Q: The target is a bacterial DUF4440 domain-containing protein: MPSKLLPFLLFLGLSCGTVYGQTKRPKTSAAPAPQAAAPYKAAAQGELYQKVAKLDAEMFAAFNAKDVDKLMSYFAENVEFYHDKGGLSNFSQTKEGFARLFAQTPDISRTLVAGSLEVYPVKEYGAMHIGVHRFCHVENGKDDCGNSKFVMVWQQQGDAWKITRVVSYDH

The starting binder is a nanobody: DVQLVESGGGLVQPGGSLRLSCAASESIAGVKILAWYRQGPGEQRELVAVIFKSGSTYYADSVKGRFTISRDNAKNMVYLLMSNLRPEDTAVYYCNRGKTIPWGQGTQVTVSS

The two are predicted to dock like this:
Amino acid sequence: MPSKLLPFLLFLGLSCGTVYGQTKRPKTSAAPAPQAAAPYKAAAQGELYQKVAKLDAEMFAAFNAKDVDKLMSYFAENVEFYHDKGGLSNFSQTKEGFARLFAQTPDISRTLVAGSLEVYPVKEYGAMHIGVHRFCHVENGKDDCGNSKFVMVWQQQGDAWKITRVVSYDH
Amino acid sequence: DVQLVESGGGLVQPGGSLRLSCAASESIAGVKILAWYRQGPGEQRELVAVIFKSGSTYYADSVKGRFTISRDNAKNMVYLLMSNLRPEDTAVYYCNRGKTIPWGQGTQVTVSS
């Protein structure tokens, strides 16, 4: 059953991956001075949580619609995408990986697993976006689905939010 | 229900060029994925090239650098320009909206010395 490997390995599984040198990170805007830290609790209903939940929904609506350019608009040009089966990808390699996935598995869909979303601030930078998502496609008339874990780091760039890091694992 | 009709196949020598056409019965301007596939003798149908609504493209490794997919939304046409053809490119070629519609008759490409 090669189909169970297809969604995970083809996501960004490039055999020609070259280790790219990283450019220095852009300077980030100074954030307001931090307040005294309180113990973190999952902020399931807070403003940051709602913001990231909306970004997740919009970005993966583009994924499910196979709109590669809209999907890539959520990524920073300096993104580093770490995949436990596919290795490290830059912006261009990430775009090519999505294009390949959509071309080879055009019925693939993504769903965020209910109750799995966690959101934490990254002080003076943006947010951590953590969860479990389920990818499905039809193989031989039956759903072929798998779950994987992810971490995405968003940087707030003025009014825009862009992903600068992705870790995709437990494939 | 959109229909896609393939044409432009033929017999060519190795190293030759050929342009395949795919005529759509309805507007393709809003179609997010248009693709060419091929099926060689005794083989399963395989993806060759994709063009997205944005103009972004994807090519199978076996044809990268030799084939070019394009779309003309005004004419409701999808094209596959094939250059430097090899005997291994011999197949029936099909276009589709990412496997979401029934397959057409295809167009035969034969690369033979």
């Amino acid at each position: 059953m090669p189909s169970k490997l297809l969604p995970f390995l083809l996501f960004l599984g490039l055999s020609c991956g070259t280790v790219y040198g990283q450019t220095k990170r852009p300077k980030t805007s100074a954030a307001p001075a931090p307040q005294a830290a309180a113990p973190y609790k999952a902020a399931a209903q807070g403003e940051l949580y709602q913001k990231v939940a909306k970004l997740d929904a919009e970005m993966f609506a583009a994924f499910n619609a196979k709109d590669v350019d809209k999907l890539m608009s959520y990524f920073a040009e300096n993104v580093e995408f770490y995949h436990d089966k596919g290795g490290l990808s830059n912006f261009s390699q990430t775009k090519e990986g999505f294009a390949r996935l959509f071309a080879q598995t055009p019925d693939i869909s993504r769903t965020l697993v209910a109750g799995s979303l966690e959101v934490y601030p990254v002080k003076e930078y943006g947010a951590m976006h953590i969860g479990v998502h389920r990818f499905c496609h039809v193989e031989n008339g039956k759903d072929d689905c798998g779950n994987s874990k992810f971490v995405m780091v968003w940087q707030q760039q003025g009014d825009a939010w862009k992903i600068t890091r992705v870790v995709s694992y437990d494939h | 229900d959109v229909q896609l009709v393939e044409s432009g196949g033929g017999l060519v020598q190795p190293g030759g060029s050929l342009r395949l056409s795919c005529a759509a019965s309805e507007s393709i301007a809003g179609v997010k994925i248009l693709a060419w596939y091929r099926q060689g003798p005794g083989e399963q149908r395989e993806l060759v090239a994709v063009i997205f609504k944005s103009g972004s493209t994807y090519y199978a490794d076996s044809v990268k650098g030799r084939f070019t997919i394009s779309r003309d939304n005004a004419k409701n046409m999808v094209y596959l320009l094939m250059s430097n053809l090899r005997p291994e490119d011999t197949a029936v070629y099909y276009c589709n909206r990412g496997k979401t519609i029934p397959w057409g008759q295809g167009t035969q490409v034969t690369v033979s010395s």

A: All structures here are computed, so every effect on binding is a prediction rather than a measurement.

Q: Numbering sequentially along each chain, what does Y to Q at nanobody position 58, in CDR2, do?

A: Predicted binding is weaker. Y58 lies against the target's helical residues A99 and R100, and glutamine probably cannot replace that broad aromatic surface. The mutant cannot be placed reliably, so its contacts are unknown.

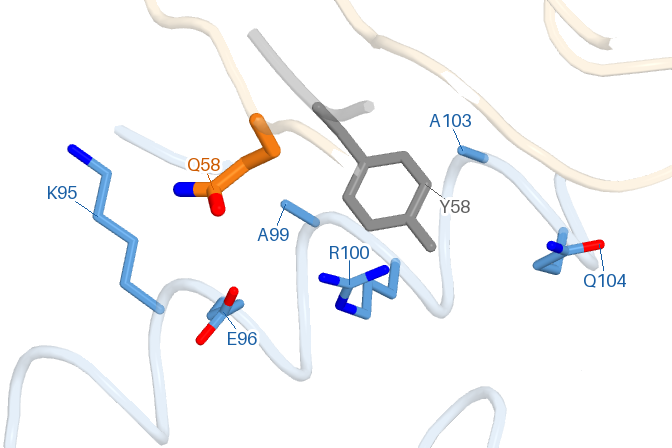
Y to Q at position 58 near target A99 and R100, with the old side chain gray, the new one orange and target residues blue. Dashes in these pictures mark polar contacts in a single prediction; only those that persist from model to model count as bonds in the text.

Q: What about I to Y at position 33, in CDR1, with Y to D at position 58?

A: The calculation strongly disfavors the pair. I33 touches target K66, and the mutant has no dependable binding arrangement. Crowding at 33 or loss of the ring at 58 could be responsible.

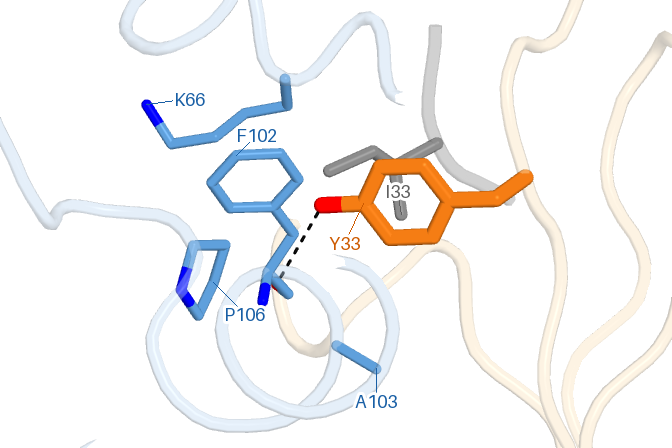
I to Y at position 33, with target K66, F102, A103 and P106.

Q: And I to V at position 33 alone?

A: Predicted binding is much stronger, making this the best design so far. Valine keeps the contact with target K66 and adds F102 and A103, suggesting that a shorter side chain lets the helix approach more closely. Elsewhere, binder K32 meets target K66, and binder Y58 and K99 gain hydrogen bonds to target E96 and the V138 backbone, respectively, although a few other contacts disappear.

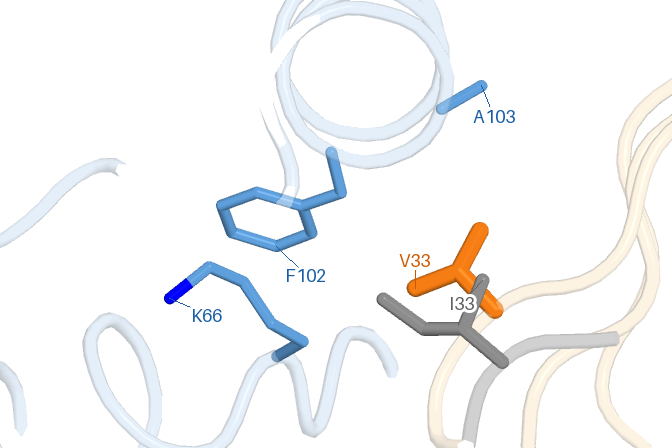
I to V at position 33, with target K66, F102 and A103.

Q: With V33 kept, how do K to N at position 32 and R to Y at position 97 fare together?

A: Predicted binding is essentially unchanged, and neither is kept. In CDR1, N32 trades lysine's contact with target K66 for a hydrogen bond to the A65 backbone. In CDR3, R97 only grazes target P106, and tyrosine finds no lasting partner. Gains and losses elsewhere may cancel.

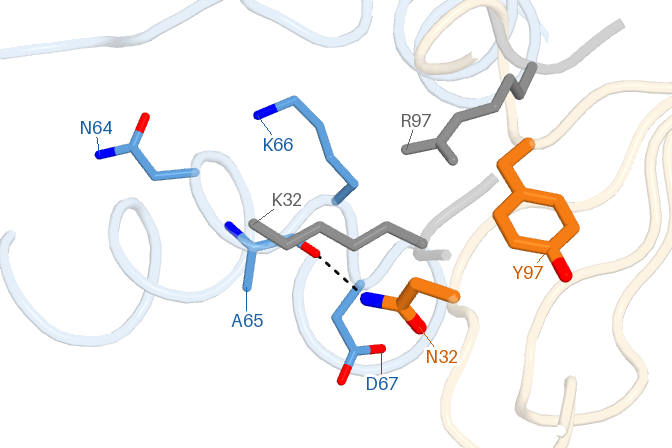
K to N at position 32 and R to Y at position 97, with target A65 and K66.

Q: What happens with S to R at position 54 and Y to R at position 58, both in CDR2?

A: This is a far poorer predicted binder, with no reliable placement. S54 only brushes target D69, but Y58 rests against target E96 and A99 and hydrogen-bonds to E96 and R100. Nearby acidic residues apparently do not compensate for introducing two long, positive side chains.

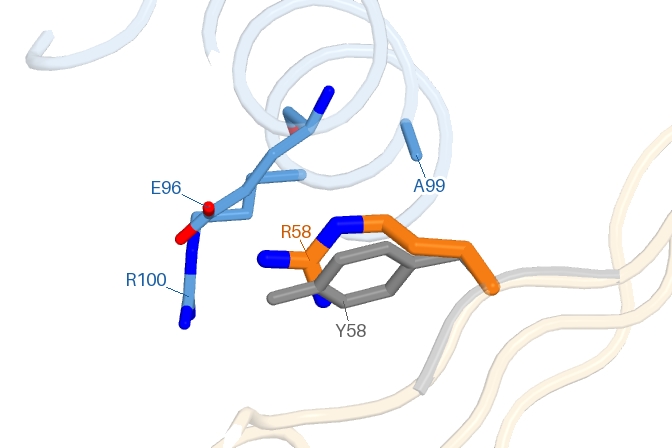
Y to R at position 58, overlaid on the earlier pose beside target E96, A99 and R100.

Q: How about G to D at position 98, in CDR3?

A: It is predicted to impair binding greatly. Glycine lightly touches target A103 and P106, whereas aspartate packs against P106, as binder V33 now does too. These added contacts do not explain the loss. Reduced backbone freedom or a poorly accommodated charge might.

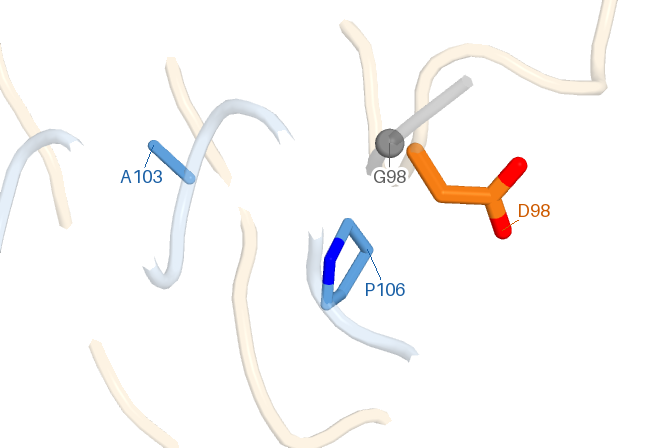
G to D at position 98, with target A103 and P106.

Q: And G to N at position 98 with I to G at position 101, also in CDR3?

A: Predicted binding is much weaker. N98 also leans on target P106, while position 101 has no stable target contact before or after. Binder L47 loses target R100, and binder K99 loses its bond to target V138. Asparagine is neutral, so altered loop shape may matter more than charge, though either substitution could contribute.

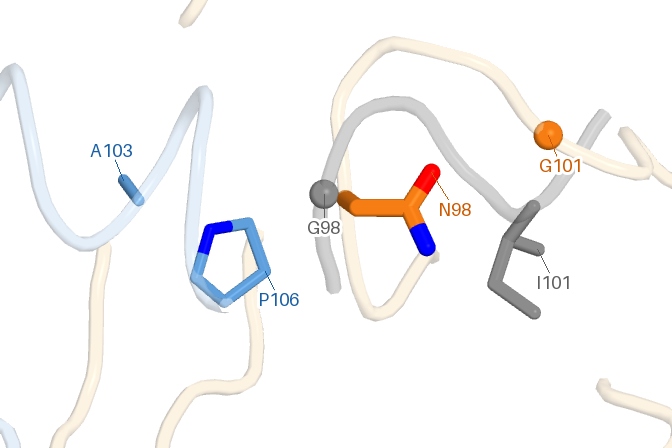
G to N at position 98 and I to G at position 101, with target A103 and P106.

Q: What does F to L at position 52, in CDR2, do?

A: The calculation strongly favors it, and it joins V33 in the best design so far. Leucine retains phenylalanine's contacts with target V68 and A99 but gives up F102. The nanobody shifts, losing some contacts while its K32 reaches target D67, its L47 reaches Q104 and its S54 gains a backbone hydrogen bond to D69. The smaller hydrophobic side chain may let the whole interface seat better.

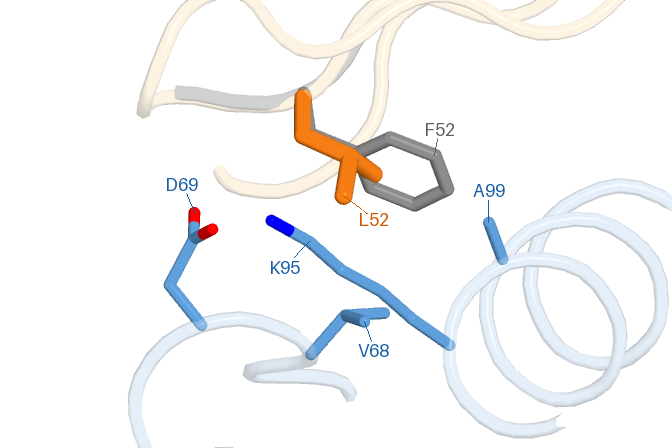
F to L at position 52 near target V68 and A99, with the old binder overlaid on the new pose.

Q: What if L to F at position 52 is combined with G to Y at position 98?

A: The mutant is a much poorer predicted binder, and its placement is uncertain. It removes the leucine touching target V68 and A99 and adds a ring where glycine skims target F102, A103 and P106. The reversal probably costs something, but tyrosine's share is unknown.

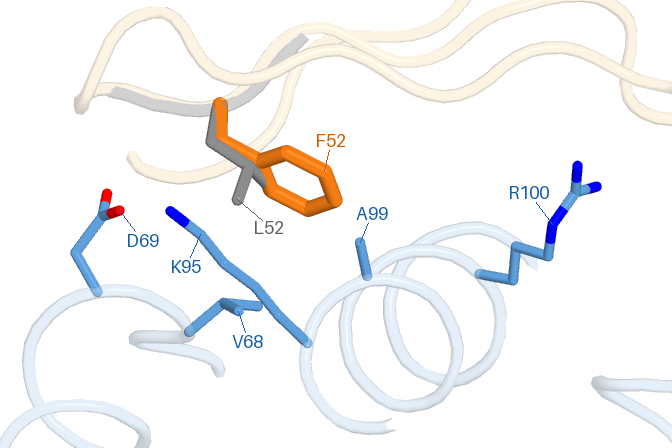
L to F at position 52, overlaid on the earlier pose beside target V68 and A99.

Q: How does S to T at position 54 fare?

A: It is disfavored by the calculation. Serine hydrogen-bonds to target D69 through both backbone and side chain. Threonine still bonds to D69 and presses against it, but the backbone bond is gone, perhaps because the extra methyl disturbs the approach.

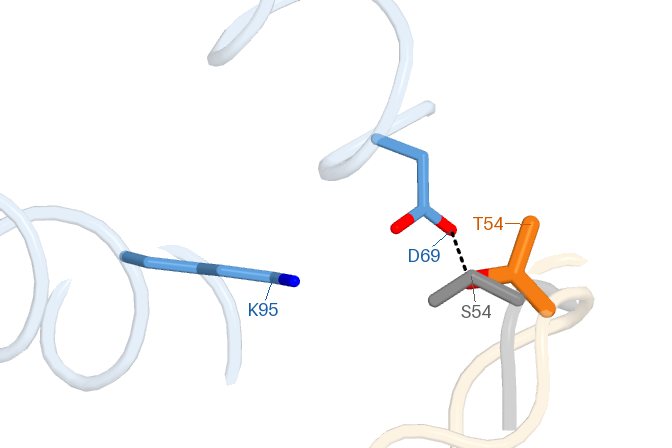
S to T at position 54, with target D69 and K95.

Q: What about V to Y at position 50 with L to R at position 52, both in CDR2?

A: Predicted binding is far weaker, and the nanobody sits differently. V50 touches only target A103, while tyrosine also reaches V68, A99, F102 and the K66 backbone. R52 leaves leucine's hydrophobic patch, bonds to the target's P106 backbone and lies beside its positive K66. Repulsion and the changed orientation may outweigh the added contacts.

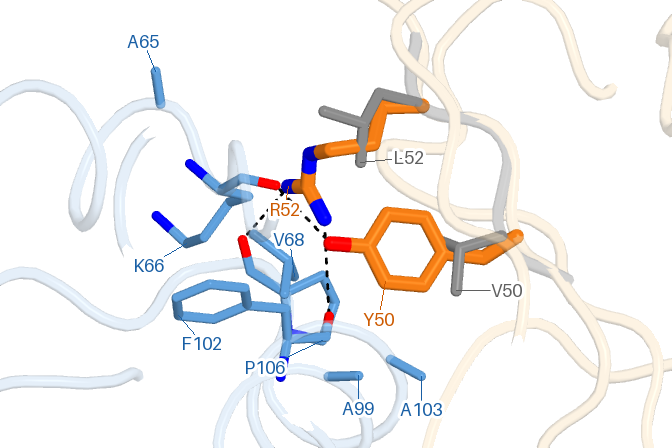
V to Y at position 50 and L to R at position 52 near target K66, V68 and F102, with the old binder overlaid on the new pose.

Q: And K to R at position 53, in the same loop?

A: The calculation shows no clear preference, so lysine stays. Both side chains are positive and make only glancing contact with target D69, which probably explains the tolerance.

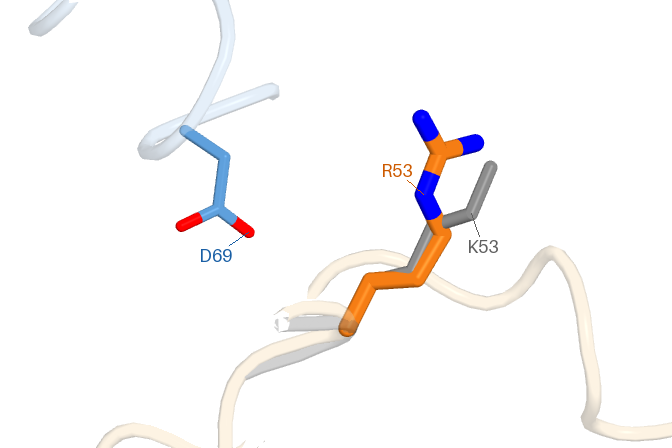
K to R at position 53, with target D69.

Q: What comes of G to D at position 98 with T to L at position 100, in CDR3?

A: The pair is predicted to improve binding, and both enter the best design so far. D98 now lies against target K66, a plausible partner for an acid, and position 100 moves from target P106 to D107. Binder V33 regains target F102, while binder V50 loses A103. Since D98 alone is disfavored in the earlier F52 design, its effect may depend on L52 or L100, and neither new residue can take sole credit.

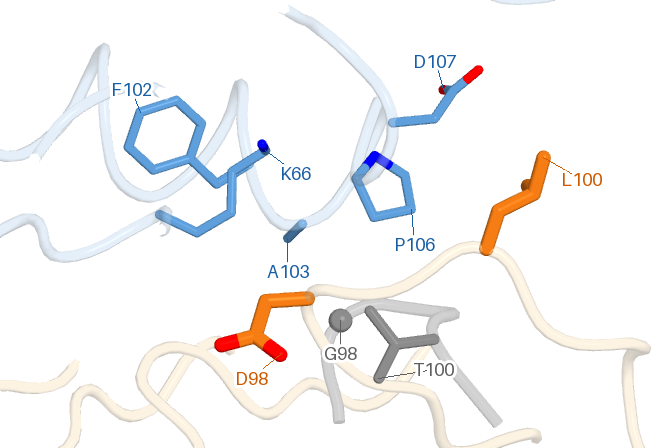
G to D at position 98 and T to L at position 100, with target K66, P106 and D107.

Q: What does S to M at position 54 do?

A: Predicted binding is much weaker, with no trustworthy pose. Methionine is larger and lacks the hydroxyl that serine offers target D69. Together with the threonine result, this suggests a site suited to a very small polar residue.

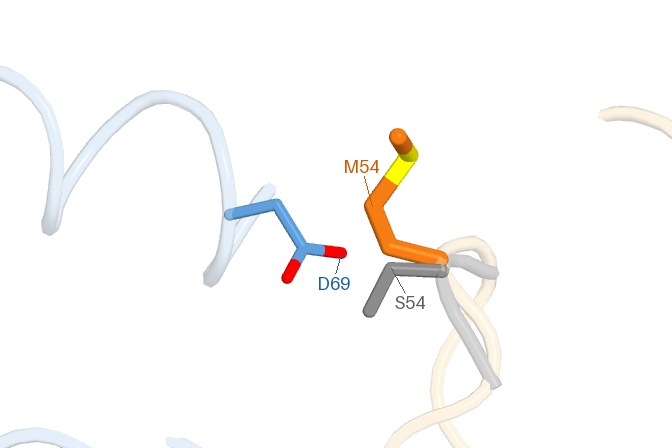
S to M at position 54, overlaid on the earlier pose beside target D69.

Q: How about S to Y at position 56, also in CDR2?

A: It is strongly disfavored by the calculation. Serine's hydrogen bond to target K95 gives way to packing against K95 and E96. Binder K32 gains a salt bridge to target D67, but binder V33, Y58 and Y59 lose their respective contacts with target F102, A99 and R100. The ring may push its neighbors out of position.

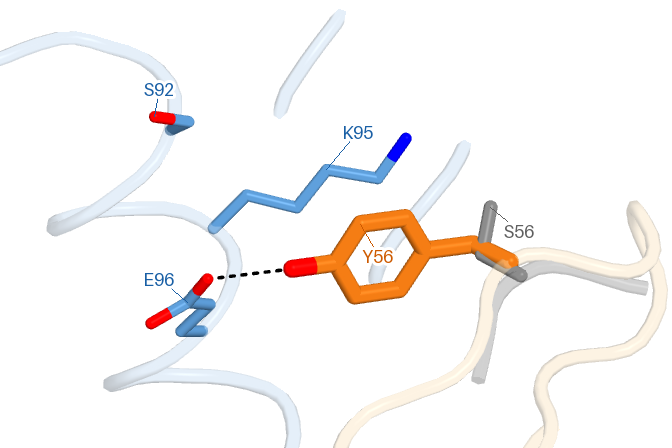
S to Y at position 56, with target S92, K95 and E96.

Q: And V to S at position 33?

A: This substitution is predicted to impair binding severely. Valine nestles against target F102 and A103, whereas serine holds no steady contact. Binder K32, Y37 and L47 also lose packing. Serine is probably too small and polar for this hydrophobic spot.

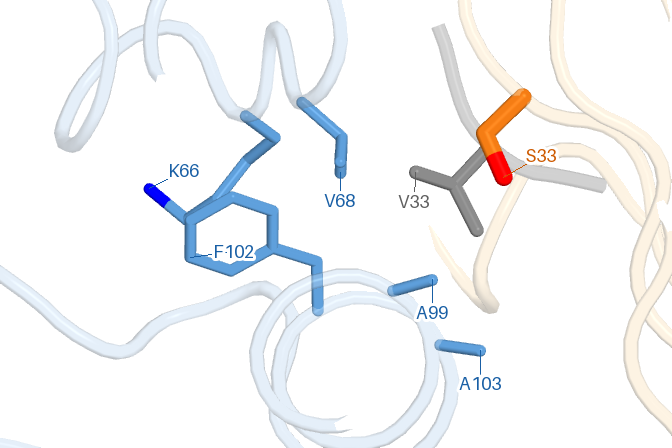
V to S at position 33, with target K66, F102 and A103.

Q: What about L to M at position 100?

A: Predicted binding stays about the same, so leucine remains. Methionine keeps the contact with target D107 and adds P106, suggesting that either hydrophobic side chain can serve.

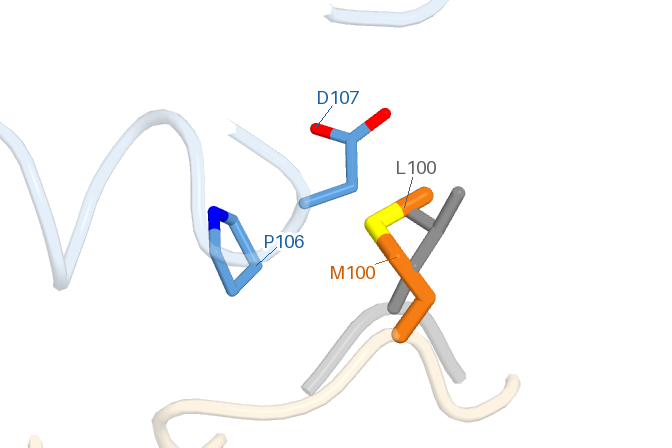
L to M at position 100, with target P106 and D107.

Q: Which design is best overall?

A: It carries I to V at position 33, F to L at position 52, G to D at position 98 and T to L at position 100. Its predicted binding is much stronger than the starting nanobody's, and its interface is modelled with confidence.

Its sequence is: DVQLVESGGGLVQPGGSLRLSCAASESIAGVKVLAWYRQGPGEQRELVAVILKSGSTYYADSVKGRFTISRDNAKNMVYLLMSNLRPEDTAVYYCNRDKLIPWGQGTQVTVSS

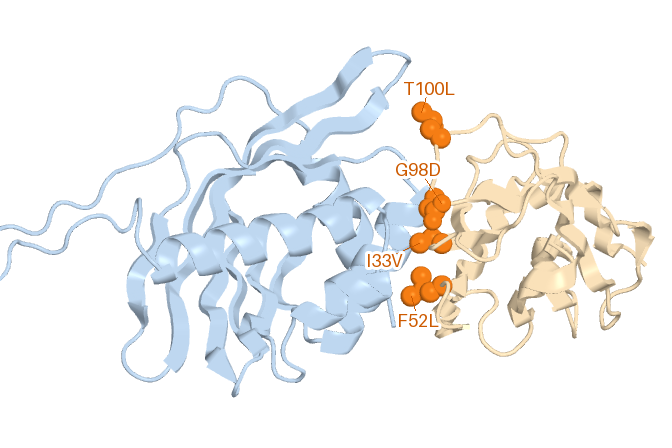
The final complex, with the target pale blue, the binder pale orange and side chains that differ from the start as orange spheres.

Q: What does this target want from a binder?

A: The predictions favor modestly sized hydrophobic side chains against the target's helices: valine at binder position 33 against F102 and A103, and leucine at 52 against V68 and A99. Beside them, they favor serines at 54 and 56 for hydrogen bonds to target D69 and K95, and tyrosine at 58 across target E96 and A99.

Binder Y37, L47 and Y59 add contacts along the target helix from R100 to Q104, while binder K32 meets target K66 and D67. In CDR3, D98 and L100 are favored as a pair alongside L52, contacting target K66 and D107.

The calculations argue against enlarging either serine, making 33 polar or replacing Y58. Combinations that put bulky or charged residues at 33, 50 or 52 also fare poorly, and changes at 98 appear to depend on their surroundings. Overall, the predictions favor side chains that fit over those that merely touch more of the target.